Interface mutations in an antibody Fv designed against a Hyphomicrobiales transposase family protein

Target sequence: MDPLYDAVPGKPYYAISFRDVPETYILGGRCLICAHVGPVDRHRIERRWGAGEQLRYVGRHLRCLSCGNRVRNHFTIVGCYLNALIFPAAP

Starting Fv: VH: QVQLVQSGAEVKKPGSSVKVSCKASGYISTYAFISWVRQAPGQGLEWMGRIITYRDKINYAQKFQGRVTITADKSTSTAYMELSSLRSEDTAVYYCAREDFKYWWIEPDEYWGQGTTVTVSS VL: QSVLTQPPSASGTPGQRVTISCSGSSSNIGEDFVNWYQQLPGTAPKLLIYDDNFRARGVPDRFSGSKSGTSASLAISGLQSEDEADYYCAAWDISLKAEVFGGGIKLTVL

In silico complex, binder last:
């Protein structure tokens, strides 16, 4: 279950832009190979690529911190500031 | 920004080992990809291996598997490459390359050391 | 024997556009991104292009990269004398679990 659908209801992953993801959510990456999950520097990405850019397009450039995989990683939600006390940040 | 300083040139006999160091200084991040690449005289670049310091994930080129050991000391920001059972064909300049990151990163910030000349001769 | 294939040399005159090629396979260029490196004589390599077509920090926009299938190209427009260097393509190979380089291209500016 991808938590992105909770953050951006009514849009499939391929249609989600950075602007669509509320700032109350902590955006991260998920590795296809080792399933490692961790936060991204969202504001630096938006400065580089634009907030109107699609997650799926920019996600091609994600590189896993744990195993180095660069192929078919994708964005996900790794936390929420409204629920930070209930859902501690992943690794 | 970040500077990588490698250990000095070495002259080695066949059958011995060499350990090259690569110390990072300046504004460095908690985690890094650190790669070792060599270049024999008049030849191209040859990748030897990489360590990812987040969980010490190591990959070695198949050619060097069993002879090369790559390590990192996070407390001193220093990476090491040790090559054993040296042969004359191992005569080369050995480079380290470092890419720092704290988050899942999509824009590389890659630095290279000055190179370490290793000469293997009898 | 490099895993990625590059011609050994290329040449051009100042102001000209030159294209430097790199050929790989489905396990490297076809599946993963290509990086390009510039190596000036007597110096360490420098990252020039990453992820097929993005310029590294400080690289002039006259350098551009592209990829089609299992082949990649580096184009240099407005060629200058300081562009005289060796150029290497590189990519991760998912079968070898290793970075692979081309043999390098010596670019001469006449």
């Amino acid at each position: 279950m991808d938590p992105l659908y909770d953050a951006v209801p009514g849009k499939p992953y391929y249609a989600i832009s950075f602007r669509d993801v509320p700032e109350t959510y902590i955006l991260g990456g998920r590795c296809l190979i080792c399933a490692h999950v961790g936060p991204v520097d969202r504001h630096r990405i938006e400065r580089r690529w634009g907030a109107g850019e699609q997650l799926r397009y920019v996600g091609r450039h994600l590189r896993c911190l744990s195993c180095g995989n660069r192929v078919r990683n994708h964005f996900t939600i790794v936390g929420c500031y409204l629920n930070a006390l209930i859902f501690p940040a992943a690794p | 920004q970040v500077q990588l300083v490698q250990s000095g040139a070495e002259v080695k006999k066949p059958g011995s080992s060499v350990k090259v160091s690569c110390k990072a200084s300046g504004y460095i991040s908690t985690y890094a990809f650190i790669s070792w690449v060599r270049q024999a005289p008049g030849q191209g670049l040859e990748w030897m291996g990489r360590i990812i310091t987040y969980r010490d994930k190591i990959n070695y080129a198949q050619k060097f598997q069993g002879r090369v050991t790559i390590t990192a000391d996070k407390s001193t920001s220093t990476a090491y490459m040790e090559l054993s059972s040296l042969r004359s064909e191992d005569t080369a300049v050995y480079y380290c390359a470092r890419e720092d990151f704290k988050y899942w990163w999509i824009e590389p910030d890659e630095y290279w050391g000055q190179g370490t000349t290793v000469t293997v001769s009898s | 024997q490099s895993v990625l294939t590059q011609p050994p040399s290329a040449s051009g005159t100042p102001g000209q556009r030159v294209t430097i090629s790199c050929s790989g396979s489905s396990s490297n260029i076809g599946e993963d991104f290509v990086n390009w490196y510039q190596q000036l004589p007597g110096t360490a390599p420098k990252l020039l292009i990453y992820d097929d077509n993005f310029r590294a920090r400080g690289v002039p926009d006259r350098f551009s990269g592209s990829k089609s299938g299992t082949s990649a190209s580096l184009a240099i427009s407005g060629l200058q004398s300081e562009d005289e260097a060796d150029y290497y393509c590189a990519a991760w190979d998912i079968s070898l679990k290793a970075e692979v380089f081309g043999g390098g291209i010596k670019l001469t500016v006449l």

The site on this transposase family protein spans strand residues G29–C31 and H36–G38, a helical patch around R44, R48 and W49, and the arginine-rich stretch R60–R72. Antibody residues are always marked heavy or light, and unmarked residues belong to the target. Numbering is sequential along each chain. All structures and binding effects described here come from computation rather than measurement. Each variant is built on the current lead, initially the starting Fv.

Variant 1 combines heavy Y54W with light D32F. In CDR-H2, heavy Y54 lies against H36, L65 and S66, while light D32 in CDR-L1 grazes R70 and V71. Computed against the current lead, the pair is strongly negative for binding. No reliable pose emerges, so contacts cannot show which enlargement is responsible.

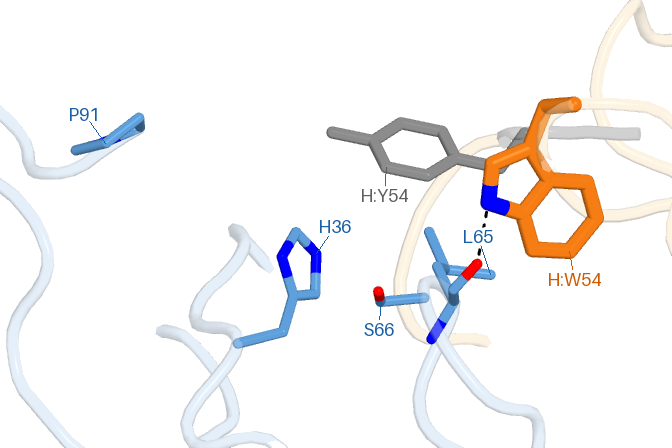
Heavy Y54W beside target H36, L65, S66 and P91, with the old side chain gray, the new one orange and target residues blue. In every panel, a dashed line is a polar contact in that particular model; the text follows the consensus of the predictions, so the two can differ.

Variant 2 carries heavy W104Y, light E31W and light F33S. Heavy W104 in CDR-H3 sits between the strands and L62–L65, light E31 pairs with R72, and light F33 contacts R60, H61 and R70. Computationally, this variant binds comparably to the current lead and is not kept. The tyrosine hydrogen-bonds to the H36 backbone, while both new light residues only brush the target. R70 exchanges light D51 for light D32 and light E99, which may offset the losses.

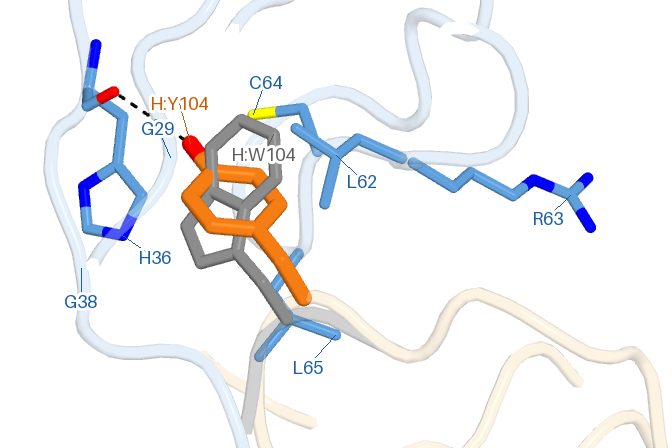
Heavy W104Y among target G29, H36, G38 and L62–L65.

Variant 3 pairs heavy I52F with light F54Y. Heavy I52 rests on C67, and light F54 in CDR-L2 on W49 and H61. The model estimates that the mutations greatly diminish binding. The complex cannot be placed with confidence, so crowding near C67 is only one possible cause.

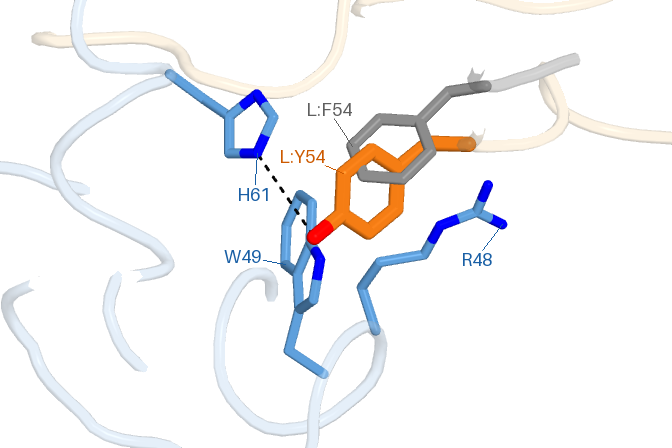
Light F54Y beside target R48, W49 and H61.

Variant 4 introduces heavy F33W, heavy Y54F and heavy W104L. The original residues touch, respectively, R63 and G68, the L65 patch, and the pocket between the strands and L62–L65. The prediction is a severe impairment. No dependable pose results; leucine may underfill the pocket, but its effect is not isolated.

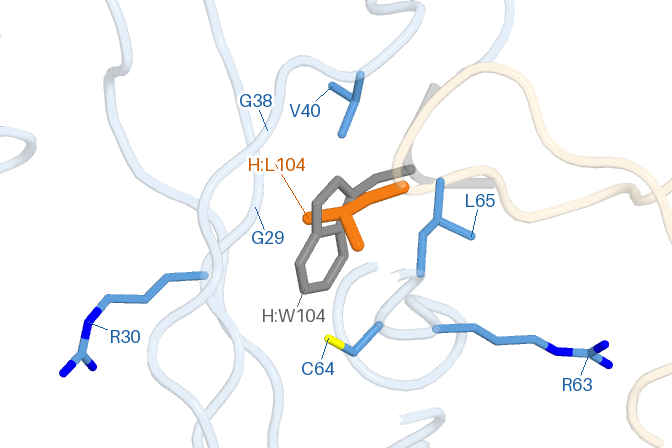
Heavy W104L among target G29, R30, G38, V40 and R63–L65.

Variant 5 makes light D51T alone, replacing a CDR-L2 aspartate that hydrogen-bonds to H61 and forms a salt bridge with R70. With no predicted gain or loss, the current lead stays. Threonine contacts R60 and H61, with a backbone hydrogen bond to R60. Neighboring acids appear to compensate, as light D32 pairs with R70 and light D52 with R60.

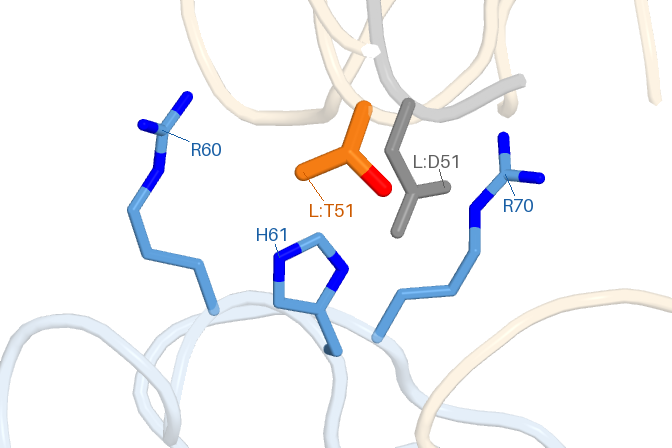
Light D51T beside target R60, H61 and R70.

Variant 6 combines heavy F33W, heavy Y103V and light N35Y. Heavy F33 in CDR-H1 meets R63 and G68, heavy Y103 covers P39–D41, and light N35 has no stable contact. Modelled binding is sharply impaired. The tryptophan adds R70 and the new tyrosine hydrogen-bonds to R63, but valine misses D41 and light D51 loses its bridge to R70. Those losses, or extra bulk around R63, may outweigh the additions.

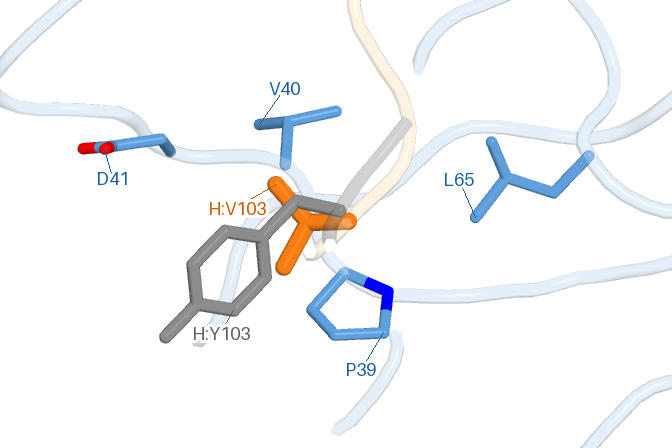
Heavy Y103V beside target P39–D41 and L65.

Variant 7 carries heavy I28T, heavy Y54L and heavy Y103R. The isoleucine makes no lasting contact, heavy Y54 touches H36, L65 and S66, and heavy Y103 lies along P39–D41. The computed result is flat for binding, and nothing is retained. Leucine keeps L65 and S66, and arginine keeps P39–D41 while hydrogen-bonding to the V40 backbone. Heavy F33 loses G68, so gains and losses may cancel.

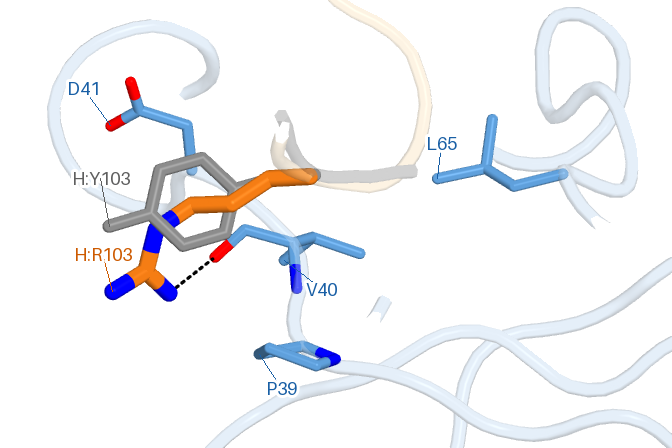
Heavy Y103R beside target P39–D41 and L65.

Variant 8 makes heavy Y54L by itself, removing the ring that meets H36, L65 and S66. Computationally, it compares favorably with the current lead and replaces it. Leucine contacts L65 and P91, and heavy W105 gains W49. A compact aliphatic side chain probably fits this nonpolar patch better, and the companion mutations in variant 7 apparently mask the benefit.

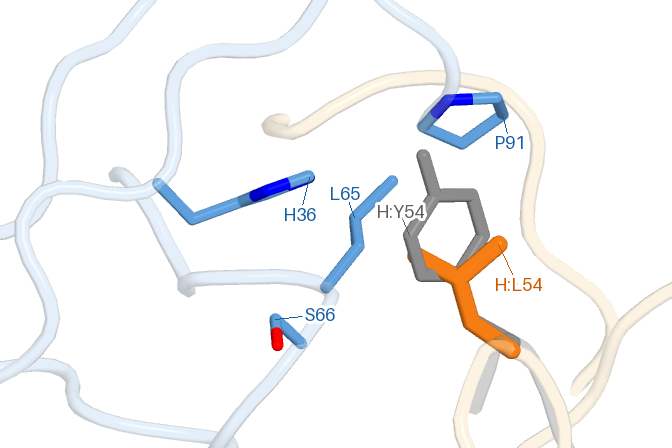
Heavy Y54L beside target H36, L65, S66 and P91.

Variant 9 pairs heavy L54M, at the L65 and P91 contact, with heavy Y103W, over P39–D41. The model estimates diminished binding. Methionine touches S66 in place of P91, while tryptophan reaches nothing new. The greater flexibility of methionine and the unused bulk of tryptophan are both plausible costs.

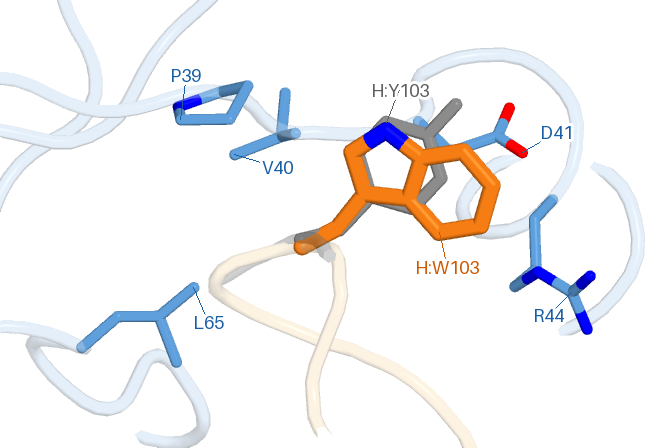
Heavy Y103W beside target P39–D41, R44 and L65.

Variant 10 introduces heavy E99Q, heavy K102M and heavy W105I in CDR-H3. The glutamate pairs with R63, the lysine skims P39, L65 and P91, and the tryptophan spans R44, I45, R48, W49 and H61. The prediction is an impairment. Glutamine hydrogen-bonds to R63 and methionine reaches R44, while isoleucine gains L62 but loses R44 and R48. Giving up a charge pair, or an aromatic face beside two arginines, could account for this.

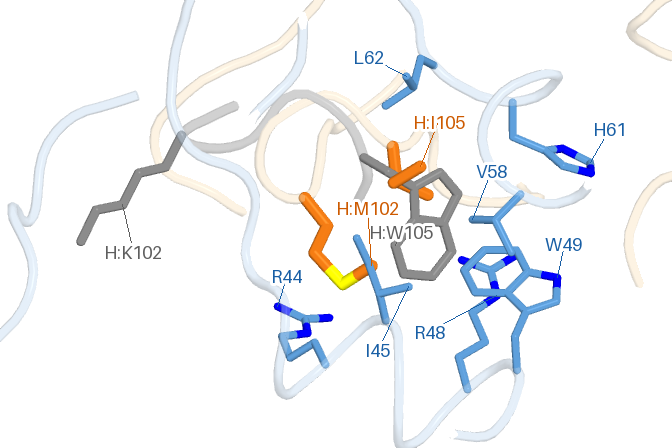
Heavy W105I and heavy K102M near target R44, I45, R48, W49, H61 and L62.

Variant 11 carries heavy D100E, heavy Y103R and heavy W104Y. The aspartate has no regular partner, the tyrosine covers P39–D41, and the tryptophan fills the pocket. The variant is dropped, as it is predicted to bind worse. Arginine retains only D41, while the new tyrosine hydrogen-bonds to N73 and the C31 backbone but loses V37, L65 and the backbone bond to R63. Thinner packing across these adjacent positions is a likely cause.

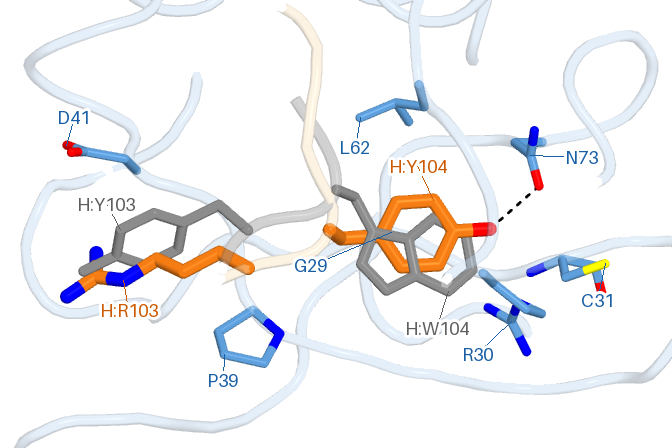
Heavy W104Y and heavy Y103R near target G29–C31, P39, D41, L62 and N73.

Variant 12 pairs heavy I52H with heavy E107T. The isoleucine sits on C67, and the glutamate now only grazes R44 and R48. Modelled binding is severely impaired, with no trustworthy pose to inspect. As in variant 3, a ring replaces heavy I52, which suggests limited room there, although neither variant tests it alone.

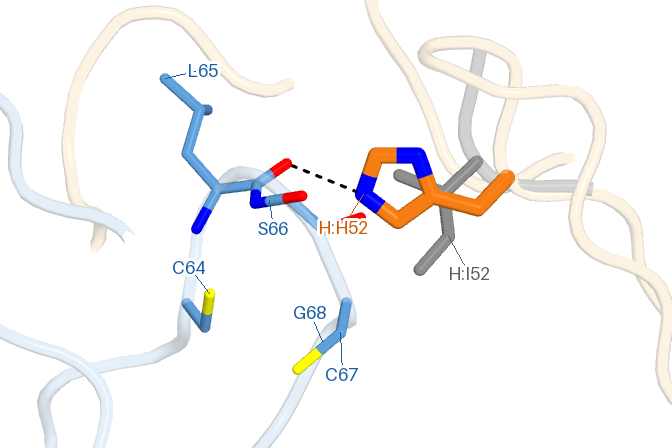
Heavy I52H beside target C64–G68.

Variant 13 combines heavy W105N with the framework mutation light Y50Q. The tryptophan covers the helical patch, and the tyrosine brushes R48. Computed against the current lead, the pair is negative for binding. Asparagine scarcely reaches D41 and R44, glutamine has no stable partner, and heavy W104 loses V37 and its backbone bond to R63. The large ring may therefore also brace its neighbor.

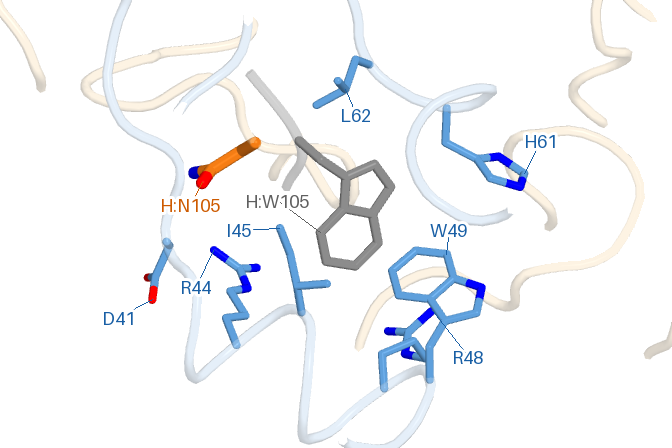
Heavy W105N near target D41, R44, I45, R48, W49 and H61.

Variant 14 pairs heavy W104Y, in the pocket, with light D32E, where aspartate lies against R70. Computationally, it binds better and becomes the current lead. Tyrosine keeps the backbone bonds to P39 and R63 and hydrogen-bonds to both the side chain and backbone of H36. The longer glutamate forms a salt bridge with R72. Either change could help, though the earlier variants containing heavy W104Y show no predicted gain.

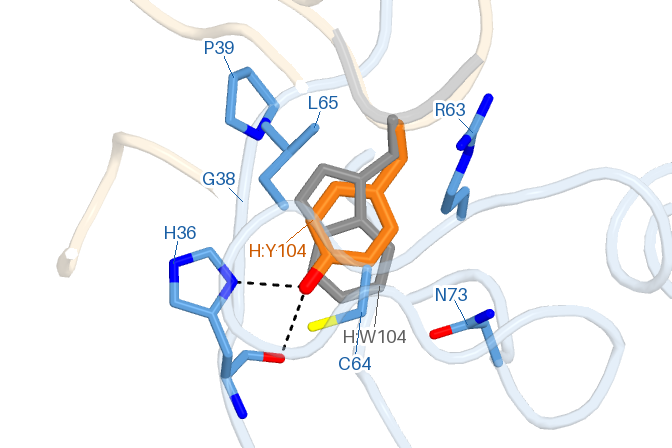
Heavy W104Y among target H36, G38, P39, R63–L65 and N73.

Variant 15 introduces heavy Y103R, heavy E107Y and light E32S. Heavy Y103 covers P39–D41, heavy E107 currently lacks a stable contact, and light E32 pairs with R72. The model estimates weaker binding. The pose shifts, and although the new tyrosine engages R48 and W49, arginine keeps only P39, serine disengages, and heavy Y104 loses its hydrogen bonds to H36. The added helix contact seemingly cannot repay these losses.

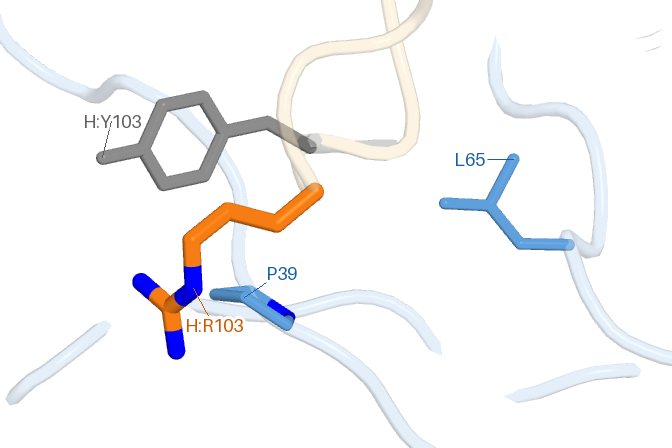
Heavy Y103R near target P39 and L65, with the previous binder superimposed on the new pose.

Variant 16 carries heavy R55L, light F33H and light I94L. Heavy R55 skims H36 and S66, light F33 contacts R60, H61 and V71, and light I94 grazes R72. The prediction is a probable wash, leaving the current lead in place. Both leucines stay peripheral. Histidine keeps V71 and hydrogen-bonds to the R60 backbone, perhaps balancing its reduced packing.

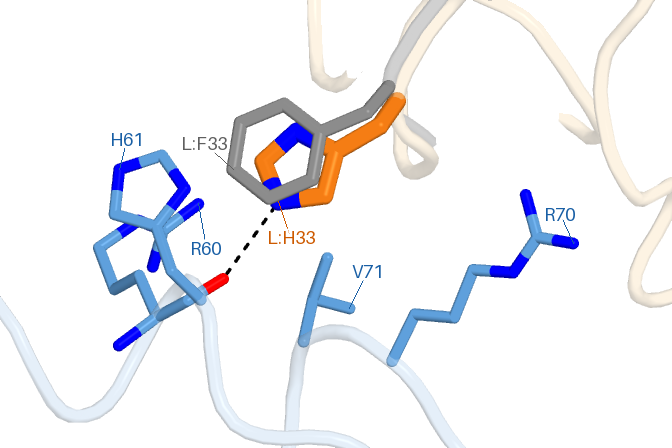
Light F33H beside target R60, H61, R70 and V71.

Variant 17 combines heavy F101Y, heavy Y104W and heavy I106D. Heavy F101 rests on R63 and L65, heavy Y104 bonds to H36, and heavy I106 no longer has a stable contact. Predicted to bind better, this variant is kept. The new tyrosine adds a hydrogen bond to R63, tryptophan trades the H36 bonds for packing that extends to R30, C31 and V37, and aspartate pairs with R44. Better complementarity to the arginines is a plausible reason, but no single mutation can be credited.

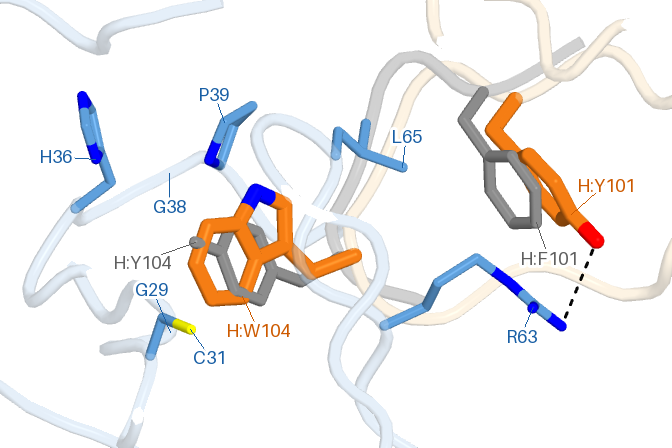
Heavy Y104W and heavy F101Y among target G29, C31, H36, G38, P39, R63 and L65.

Variant 17 is the best design overall, with a confidently modelled interface and much better predicted binding than the starting Fv. Its net mutations are heavy Y54L, heavy F101Y, heavy I106D and light D32E.

Final Fv: VH: QVQLVQSGAEVKKPGSSVKVSCKASGYISTYAFISWVRQAPGQGLEWMGRIITLRDKINYAQKFQGRVTITADKSTSTAYMELSSLRSEDTAVYYCAREDYKYWWDEPDEYWGQGTTVTVSS VL: QSVLTQPPSASGTPGQRVTISCSGSSSNIGEEFVNWYQQLPGTAPKLLIYDDNFRARGVPDRFSGSKSGTSASLAISGLQSEDEADYYCAAWDISLKAEVFGGGIKLTVL

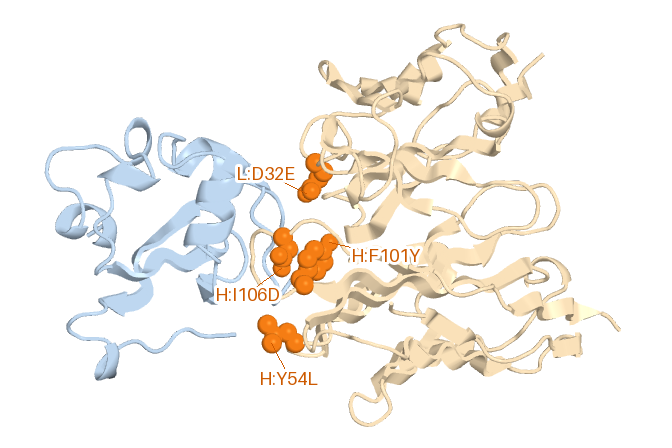
The final complex, with the target pale blue, the binder pale orange and side chains that differ from the start as orange spheres.

The predictions favor an interface centered on aromatic CDR-H3 residues. Heavy position 104 suits tryptophan or tyrosine in the pocket, with backbone bonds to P39 and R63. Around it, heavy Y103 covers P39–D41, heavy W105 covers the helical patch, and heavy Y101 meets R63 and L65. In CDR-H2, branched aliphatic residues are favored, with heavy I52 on C67 and heavy L54 on L65; the latter is the only gain traced to a single mutation.

The target's arginines favor acidic partners. In the final model, heavy D106 pairs with R44, heavy E107 with R48, light D51 with R70 and light E31 with R72, although the light-chain pairings rearrange readily. On the evidence of combined mutations, the predictions argue against rings at heavy 52, tryptophan at heavy 33 or 54, nonaromatic residues at heavy 103–105, and removal of the charge at heavy 99.